# Editing a minibinder against a Bacillota response regulator

The target is a response regulator transcription factor from Bacillota, possibly a single domain of it: MKNDESITFTTNERKFVNKLFYIDKIKNNSNKEILSKREKEVLQVLSQGLSNKEIAENLNISLATVKTHIIKIYSKLNVSSRVQAVEKAKKLSLL

The starting binder has 90 residues: MSKKKKVKATGPASPLIPYEKDGYVYLTSNLLLSDEDDSDDFARFTSYFKDDSDDEDSIKVKATIFSDENYDISAAFRLFLKQLAKQYGL

In silico complex, binder last:
């Protein structure tokens, strides 16, 4: 079960990513490693074992919004699965 | 050539998160790969370069796929760039 894969990017694609790095928006966003209020709510309900659809119903938001919050949570916690997210959240006392 | 699952991302990439280590700067972001209700398949794109460098050619990008499926990574990266450009007004 392989999760890692290297990819070759063109020079122009790399330069585009570099431009994004130097934009003030990115620098301002890069200081937000703390979960938002909504992300904490999603994490709390996710930790109870609810599916994405059940989370959406529980919080009265769209399924697409739930999935977007989840990948933001994974990014901010530097995890790659629900199990890891719950474990990391317990270690950080976010639950 | 193995058949690859098509990327059908339906939302924005997560915000870029910076991380510094050993004189390098890393930027990471996640992109959903599937519009299926029960799928959490995503890619993580990490760009990195040596701190204080102005050399654009020194920037590298790595992709990691978090899925049991075999996605088209080049397609995922192109969609990622499109989503970032949209999100950051480029």
């Amino acid at each position: 079960m392989k999760n890692d894969e290297s990819i070759t990017f063109t020079t122009n694609e790399r330069k585009f990513v570099n431009k994004l790095f130097y934009i003030d928006k990115i620098k301002n966003n890069s200081n937000k490693e703390i979960l938002s209020k909504r992300e904490k709510e999603v994490l709390q309900v996710l930790s109870q074992g609810l599916s994405n659809k059940e989370i959406a119903e529980n919080l009265n938001i769209s399924l697409a919004t739930v999935k977007t919050h989840i990948i933001k949570i994974y990014s901010k916690l530097n995890v790659s699965s629900r199990v890891q997210a719950v474990e990391k959240a317990k270690k950080l006392s976010l639950l | 050539m193995s058949k690859k699952k098509k990327v059908k991302a339906t939302g924005p990439a997560s915000p870029l998160i910076p991380y510094e280590k050993d004189g390098y700067v890393y930027l990471t972001s996640n992109l959903l790969l599937s519009d299926e209700d029960d799928s959490d398949d995503f890619a993580r794109f990490t760009s990195y370069f040596k701190d204080d460098s102005d050399d654009e050619d020194s920037i590298k990008v790595k992709a990691t796929i978090f899925s049991d499926e075999n996605y088209d990574i080049s397609a995922a990266f192109r969609l990622f760039l499109k989503q970032l450009a949209k999100q950051y007004g480029l």

The site is mostly helical. One part includes the target's hydrophobic I7, F9, F16, L20 and F21. Another includes its I71 and Y74, along with the positively charged K53, K67 and R82.

All structures and outcomes here are computed from models of the interface, not measured. Each mutant is built on the current lead, initially the starting binder, and compared with it.

## V to E at position 61

What would you expect V to E at position 61 to do to binding strength?

Result: It is predicted to weaken it. V61, on the binder's fourth strand, rests against the target's F9, and the mutant has no reliable pose. A charge is probably a poor partner for that aromatic ring.

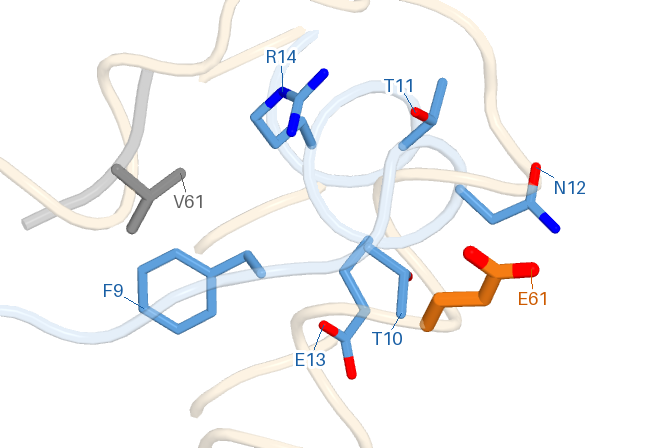
V to E at position 61, overlaid on the lead's pose near target F9 and E13, with the old side chain gray, the new one orange and target residues blue. Here and below, any dashes link polar atoms that lie close in one sampled model; the discussion ignores those that don't recur across predictions.

## F to V at position 42

Is F to V at position 42 an improvement over the current lead?

Result: No, it is a predicted step backward. On the binder's third strand, F42 lies against the target's I71, Y74 and S80. Valine is probably too short to span them, and the modelled complex becomes uncertain.

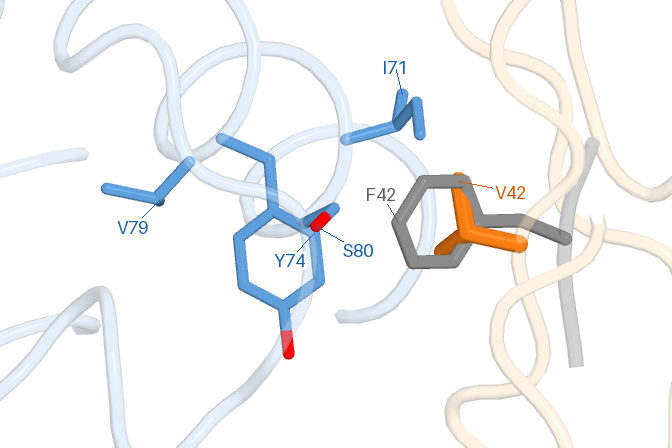
F to V at position 42, with target I71, Y74 and S80.

## I to N at position 65

Does I to N at position 65 leave the binder gripping the target better or worse than the current lead?

Result: Neither; predicted binding is about equal, and the lead stays. The fourth strand loses a backbone hydrogen bond to the target's N3, and asparagine only grazes target K2. A new bond from binder D38 to target N52 may compensate.

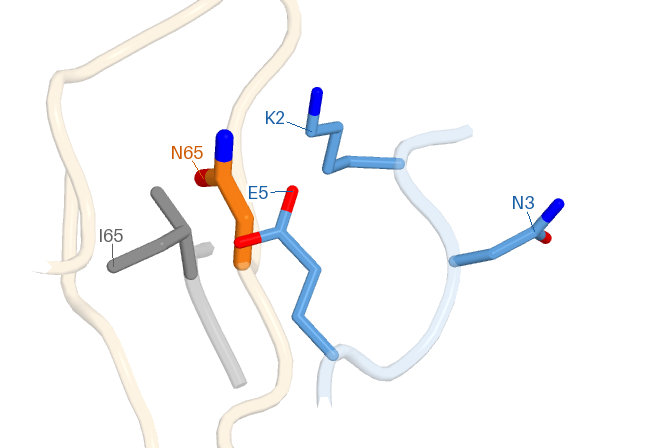
I to N at position 65, with target K2, N3 and E5.

## S to W at position 67

How might S to W at position 67 affect binding?

Result: It probably weakens it, by the prediction. The binder's loop residue S67 has no lasting target contact, yet tryptophan leaves the pose in doubt. The contacts do not explain why.

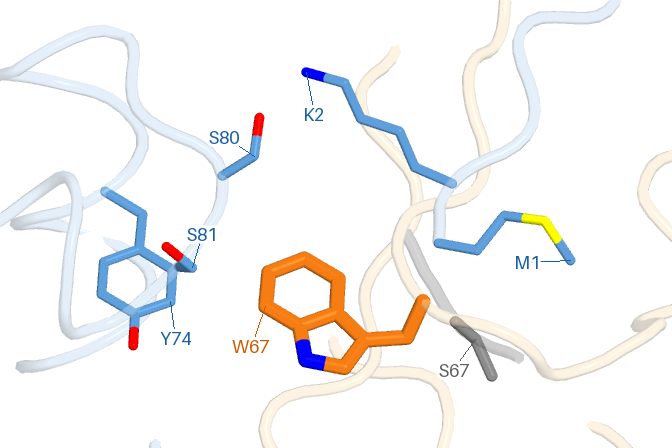
S to W at position 67, with target K2, Y74 and S80.

## F to A at position 66

Does F to A at position 66 improve on the current lead?

Result: No, it is predicted to bind less well. F66, on the binder's fourth strand, leans on the target's S80. Alanine removes the ring, and no dependable pose emerges.

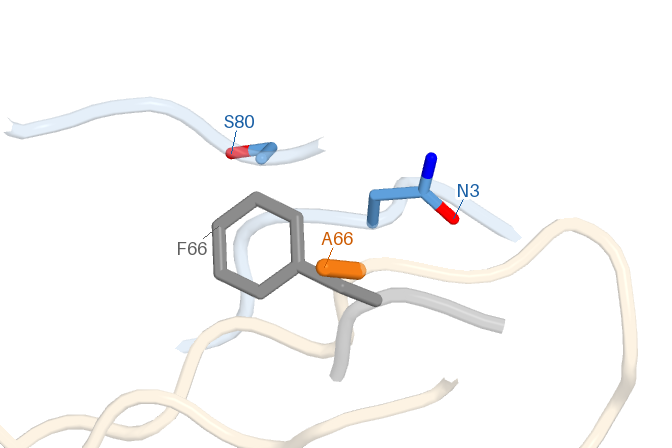
F to A at position 66, with target N3 and S80.

## F to V at position 66

With F to V at position 66, does the binder hold the target better or worse?

Result: Worse, in the model, with an uncertain pose. Valine, like alanine, may be too small to cover the target's S80 or support the binder's own fold.

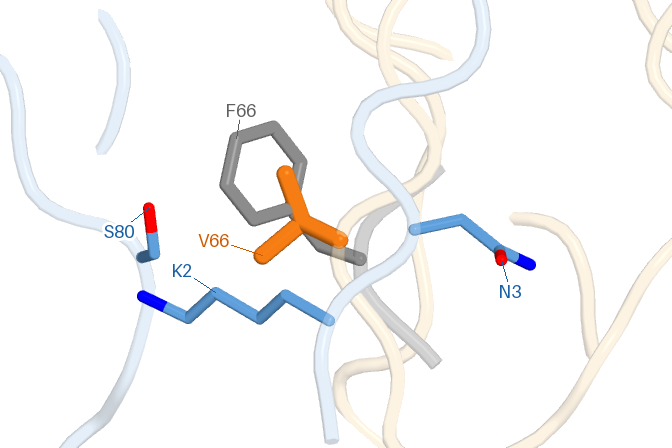
F to V at position 66, with target K2, N3 and S80.

## S to D at position 34

What would you expect from S to D at position 34?

Result: Binding is predicted to strengthen, and this mutant becomes the lead. The loop residue keeps its backbone hydrogen bond to the target's K67, while binder L16 and P18 gain contacts with target N29 and K27. Negative charge may suit this lysine-rich surface, though D34 forms no salt bridge.

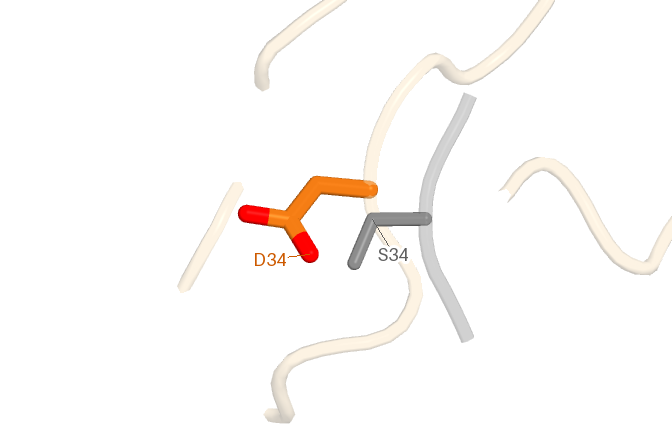
S to D at position 34, with no target residue near enough to draw.

## F to M at position 42 and E to L at position 56

Do F to M at position 42 and E to L at position 56 improve on the current lead?

Result: No, they are a large predicted step backward, without a trustworthy pose. Methionine replaces the ring lying against the target's I71 and Y74, and leucine replaces a loop charge that brushes target R14 and N18. The valine mutant casts suspicion on position 42, but neither edit is isolated.

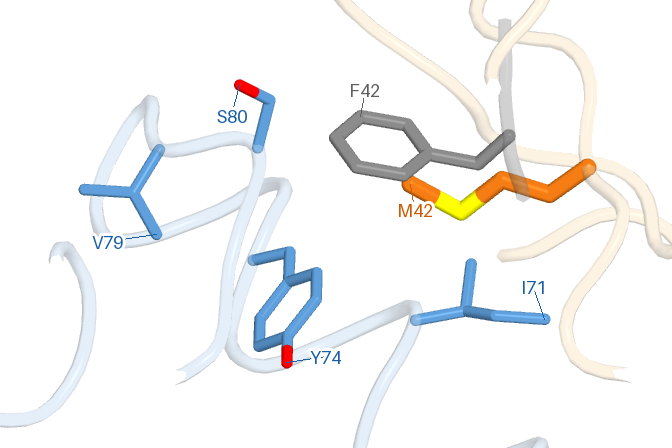
F to M at position 42, with target I71, Y74 and S80.

## E to S at position 36 and R to E at position 44

Do E to S at position 36 and R to E at position 44 leave the binder better or worse at holding the target?

Result: Far worse, by the prediction, and the pose is unreliable. In the lead, the backbone of loop residue E36 bonds to the target's K67, and third-strand R44 bonds to the backbone of target V79. Glutamate cannot donate hydrogen bonds as arginine does, though either edit could be responsible.

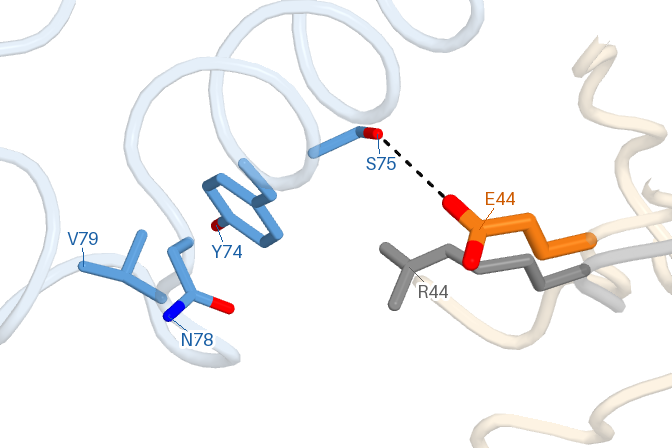
R to E at position 44, with target N78 and V79.

## R to S at position 44 and T to H at position 64

What might R to S at position 44 and T to H at position 64 do to binding?

Result: They are predicted to weaken it greatly, leaving placement uncertain. Serine probably cannot reach the target's V79, and bulkier histidine replaces a fourth-strand threonine that touches target K2 and bonds to target D4. Both mutants lacking R44 fare badly, which suggests it matters, but each carries a second edit.

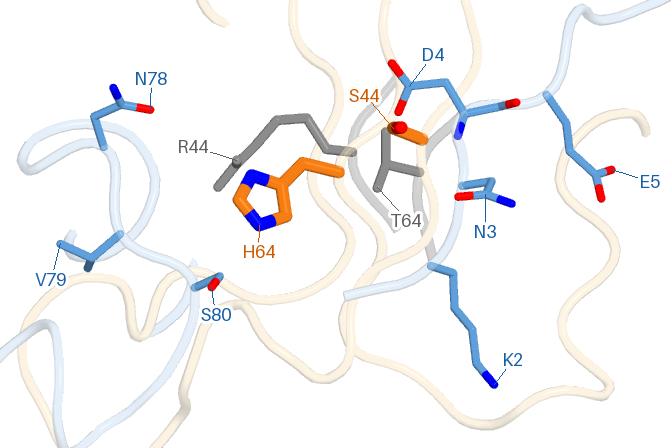
R to S at position 44 and T to H at position 64, overlaid on the lead's pose near target K2, D4 and V79.

## D to G at position 37 and D to K at position 68

Are D to G at position 37 and D to K at position 68 an improvement?

Result: Yes, a predicted improvement, and both are carried forward. Loop position 37 trades contact with the target's L63 for a backbone hydrogen bond to target K67, while binder D38 gains bonds to target N52 and K53. Glycine's flexibility may let the loop settle. Position 68, also in a loop, has no consistent target contact either way, but an indirect contribution remains possible.

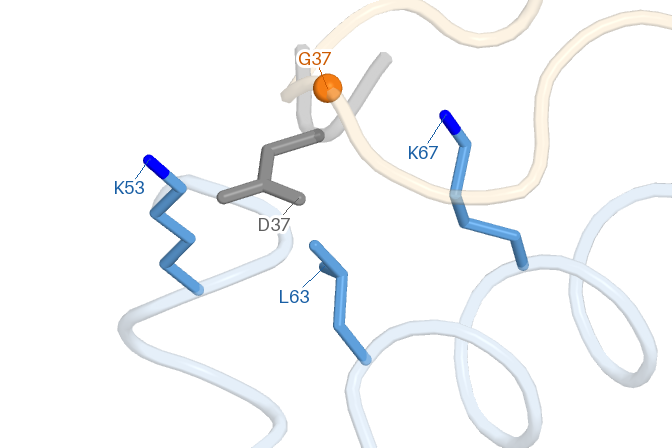
D to G at position 37, with target K53, L63 and K67.

## D to S at position 57

Does D to S at position 57 leave the binder holding the target more or less tightly than the current lead?

Result: Far less tightly, in the model. The binder's loop residue D57 holds the target's R14 through a salt bridge, a backbone hydrogen bond and packing. Uncharged serine keeps none of these, and hydrophobic contacts shift elsewhere. The charge pair probably anchors this loop.

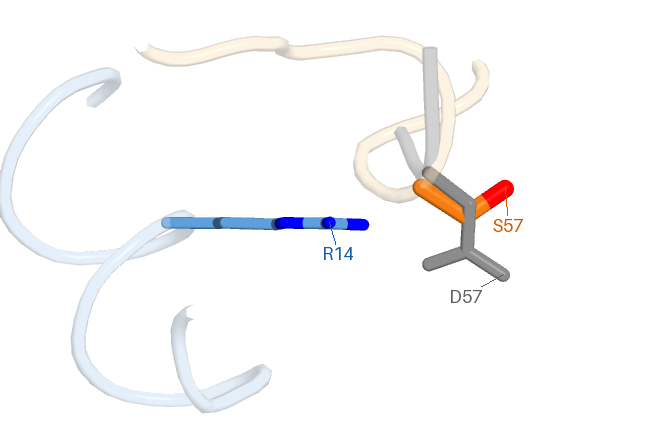
D to S at position 57, with target R14.

## F to R at position 49

How would you expect F to R at position 49 to affect binding?

Result: It is predicted to strengthen it, and this mutant takes the lead. On the binder's third strand, F49 touches only the target's F21. Arginine keeps that contact, lies against target Y22 and hydrogen bonds to target N18 and Y22. Its long stem and polar tip seem suited to this mixed surface, although a few contacts are exchanged elsewhere.

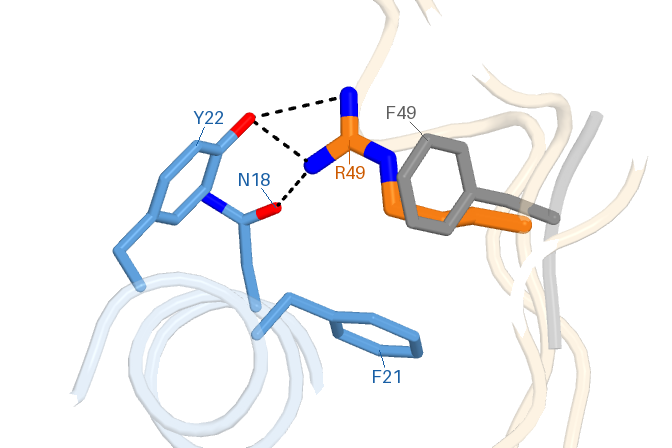
F to R at position 49, with target N18, F21 and Y22.

## E to P at position 36 and Y to F at position 88

Do E to P at position 36 and Y to F at position 88 improve on the current lead?

Result: No, predicted binding is weaker. Position 36 loses its faint contact with the target's L63 and K67, and binder D38 loses a bond to target N52, perhaps because proline constrains the loop. On the binder's helix, position 88 loses its hydroxyl and shifts from target K25 and I26 to L20 and I23. The two effects cannot be separated.

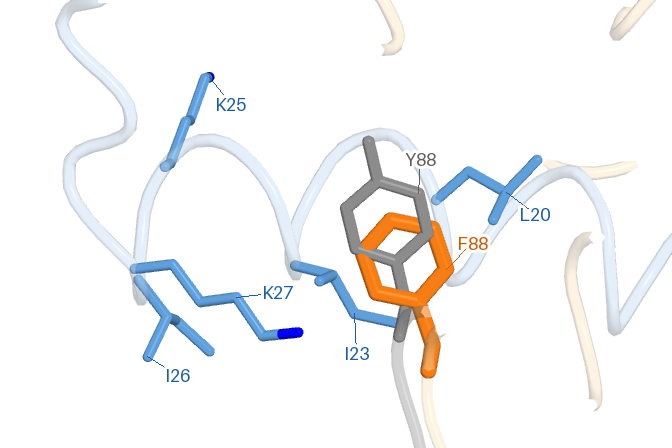
Y to F at position 88, with target L20, I23, K25 and I26.

## T to S at position 64

With T to S at position 64, does the mutant bind the target better or worse than the current lead?

Result: Neither; binding looks about equal in the model, so the lead stays. This fourth-strand position swaps a hydrogen bond to the target's D4 for contact with target K2, suggesting that the bond is dispensable.

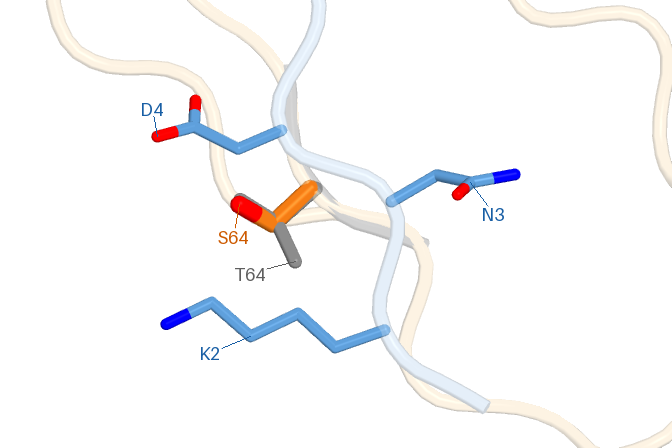
T to S at position 64, with target K2, N3 and D4.

## F to V at position 42, on the current lead

What would F to V at position 42 do to binding in this background?

Result: It is predicted to weaken it greatly. Valine still touches the target's Y74 but loses I71 and S80, and binder N30 loses its bond to target I71. This supports the idea that the patch needs a large side chain.

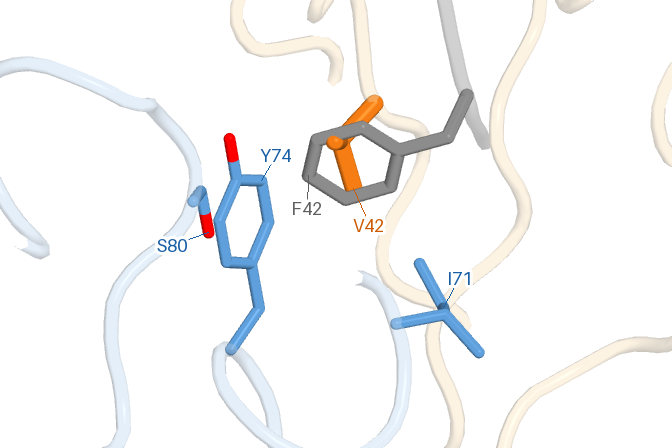
F to V at position 42, with target I71, Y74 and S80.

## What this target wants from a binder

The best design carries S to D at position 34, D to G at position 37, F to R at position 49 and D to K at position 68. It has a confidently modelled interface and is predicted to bind far better than the start.

Its sequence is: MSKKKKVKATGPASPLIPYEKDGYVYLTSNLLLDDEGDSDDFARFTSYRKDDSDDEDSIKVKATIFSKENYDISAAFRLFLKQLAKQYGL

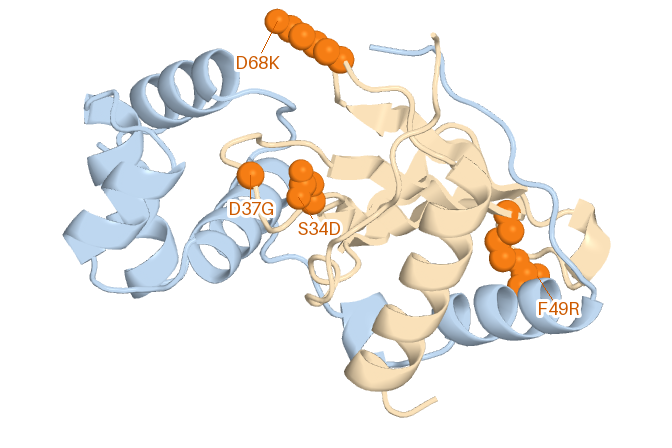
The final complex, with the target pale blue, the binder pale orange and the changed side chains as orange spheres.

The predictions favor large aromatic side chains at binder position 42, against target I71 and Y74, and at 66, against target S80. They favor a hydrophobic residue at 61 beside target F9. The binder's helix adds hydrophobic contacts through F77, L81 and L84, though these are untested.

Among polar contacts, they favor aspartate at binder position 57 for target R14, arginine at 49 for target N18, F21 and Y22, and probably arginine at 44 for the backbone of target V79. Near target K67, they favor an acidic, flexible loop with D34 and G37, the latter tested only alongside K68.

Binder positions 64 and 65 tolerate serine and asparagine, respectively. The predictions argue against shrinking F42 or F66, placing glutamate at 61, removing the charge at 57 or adding tryptophan at 67.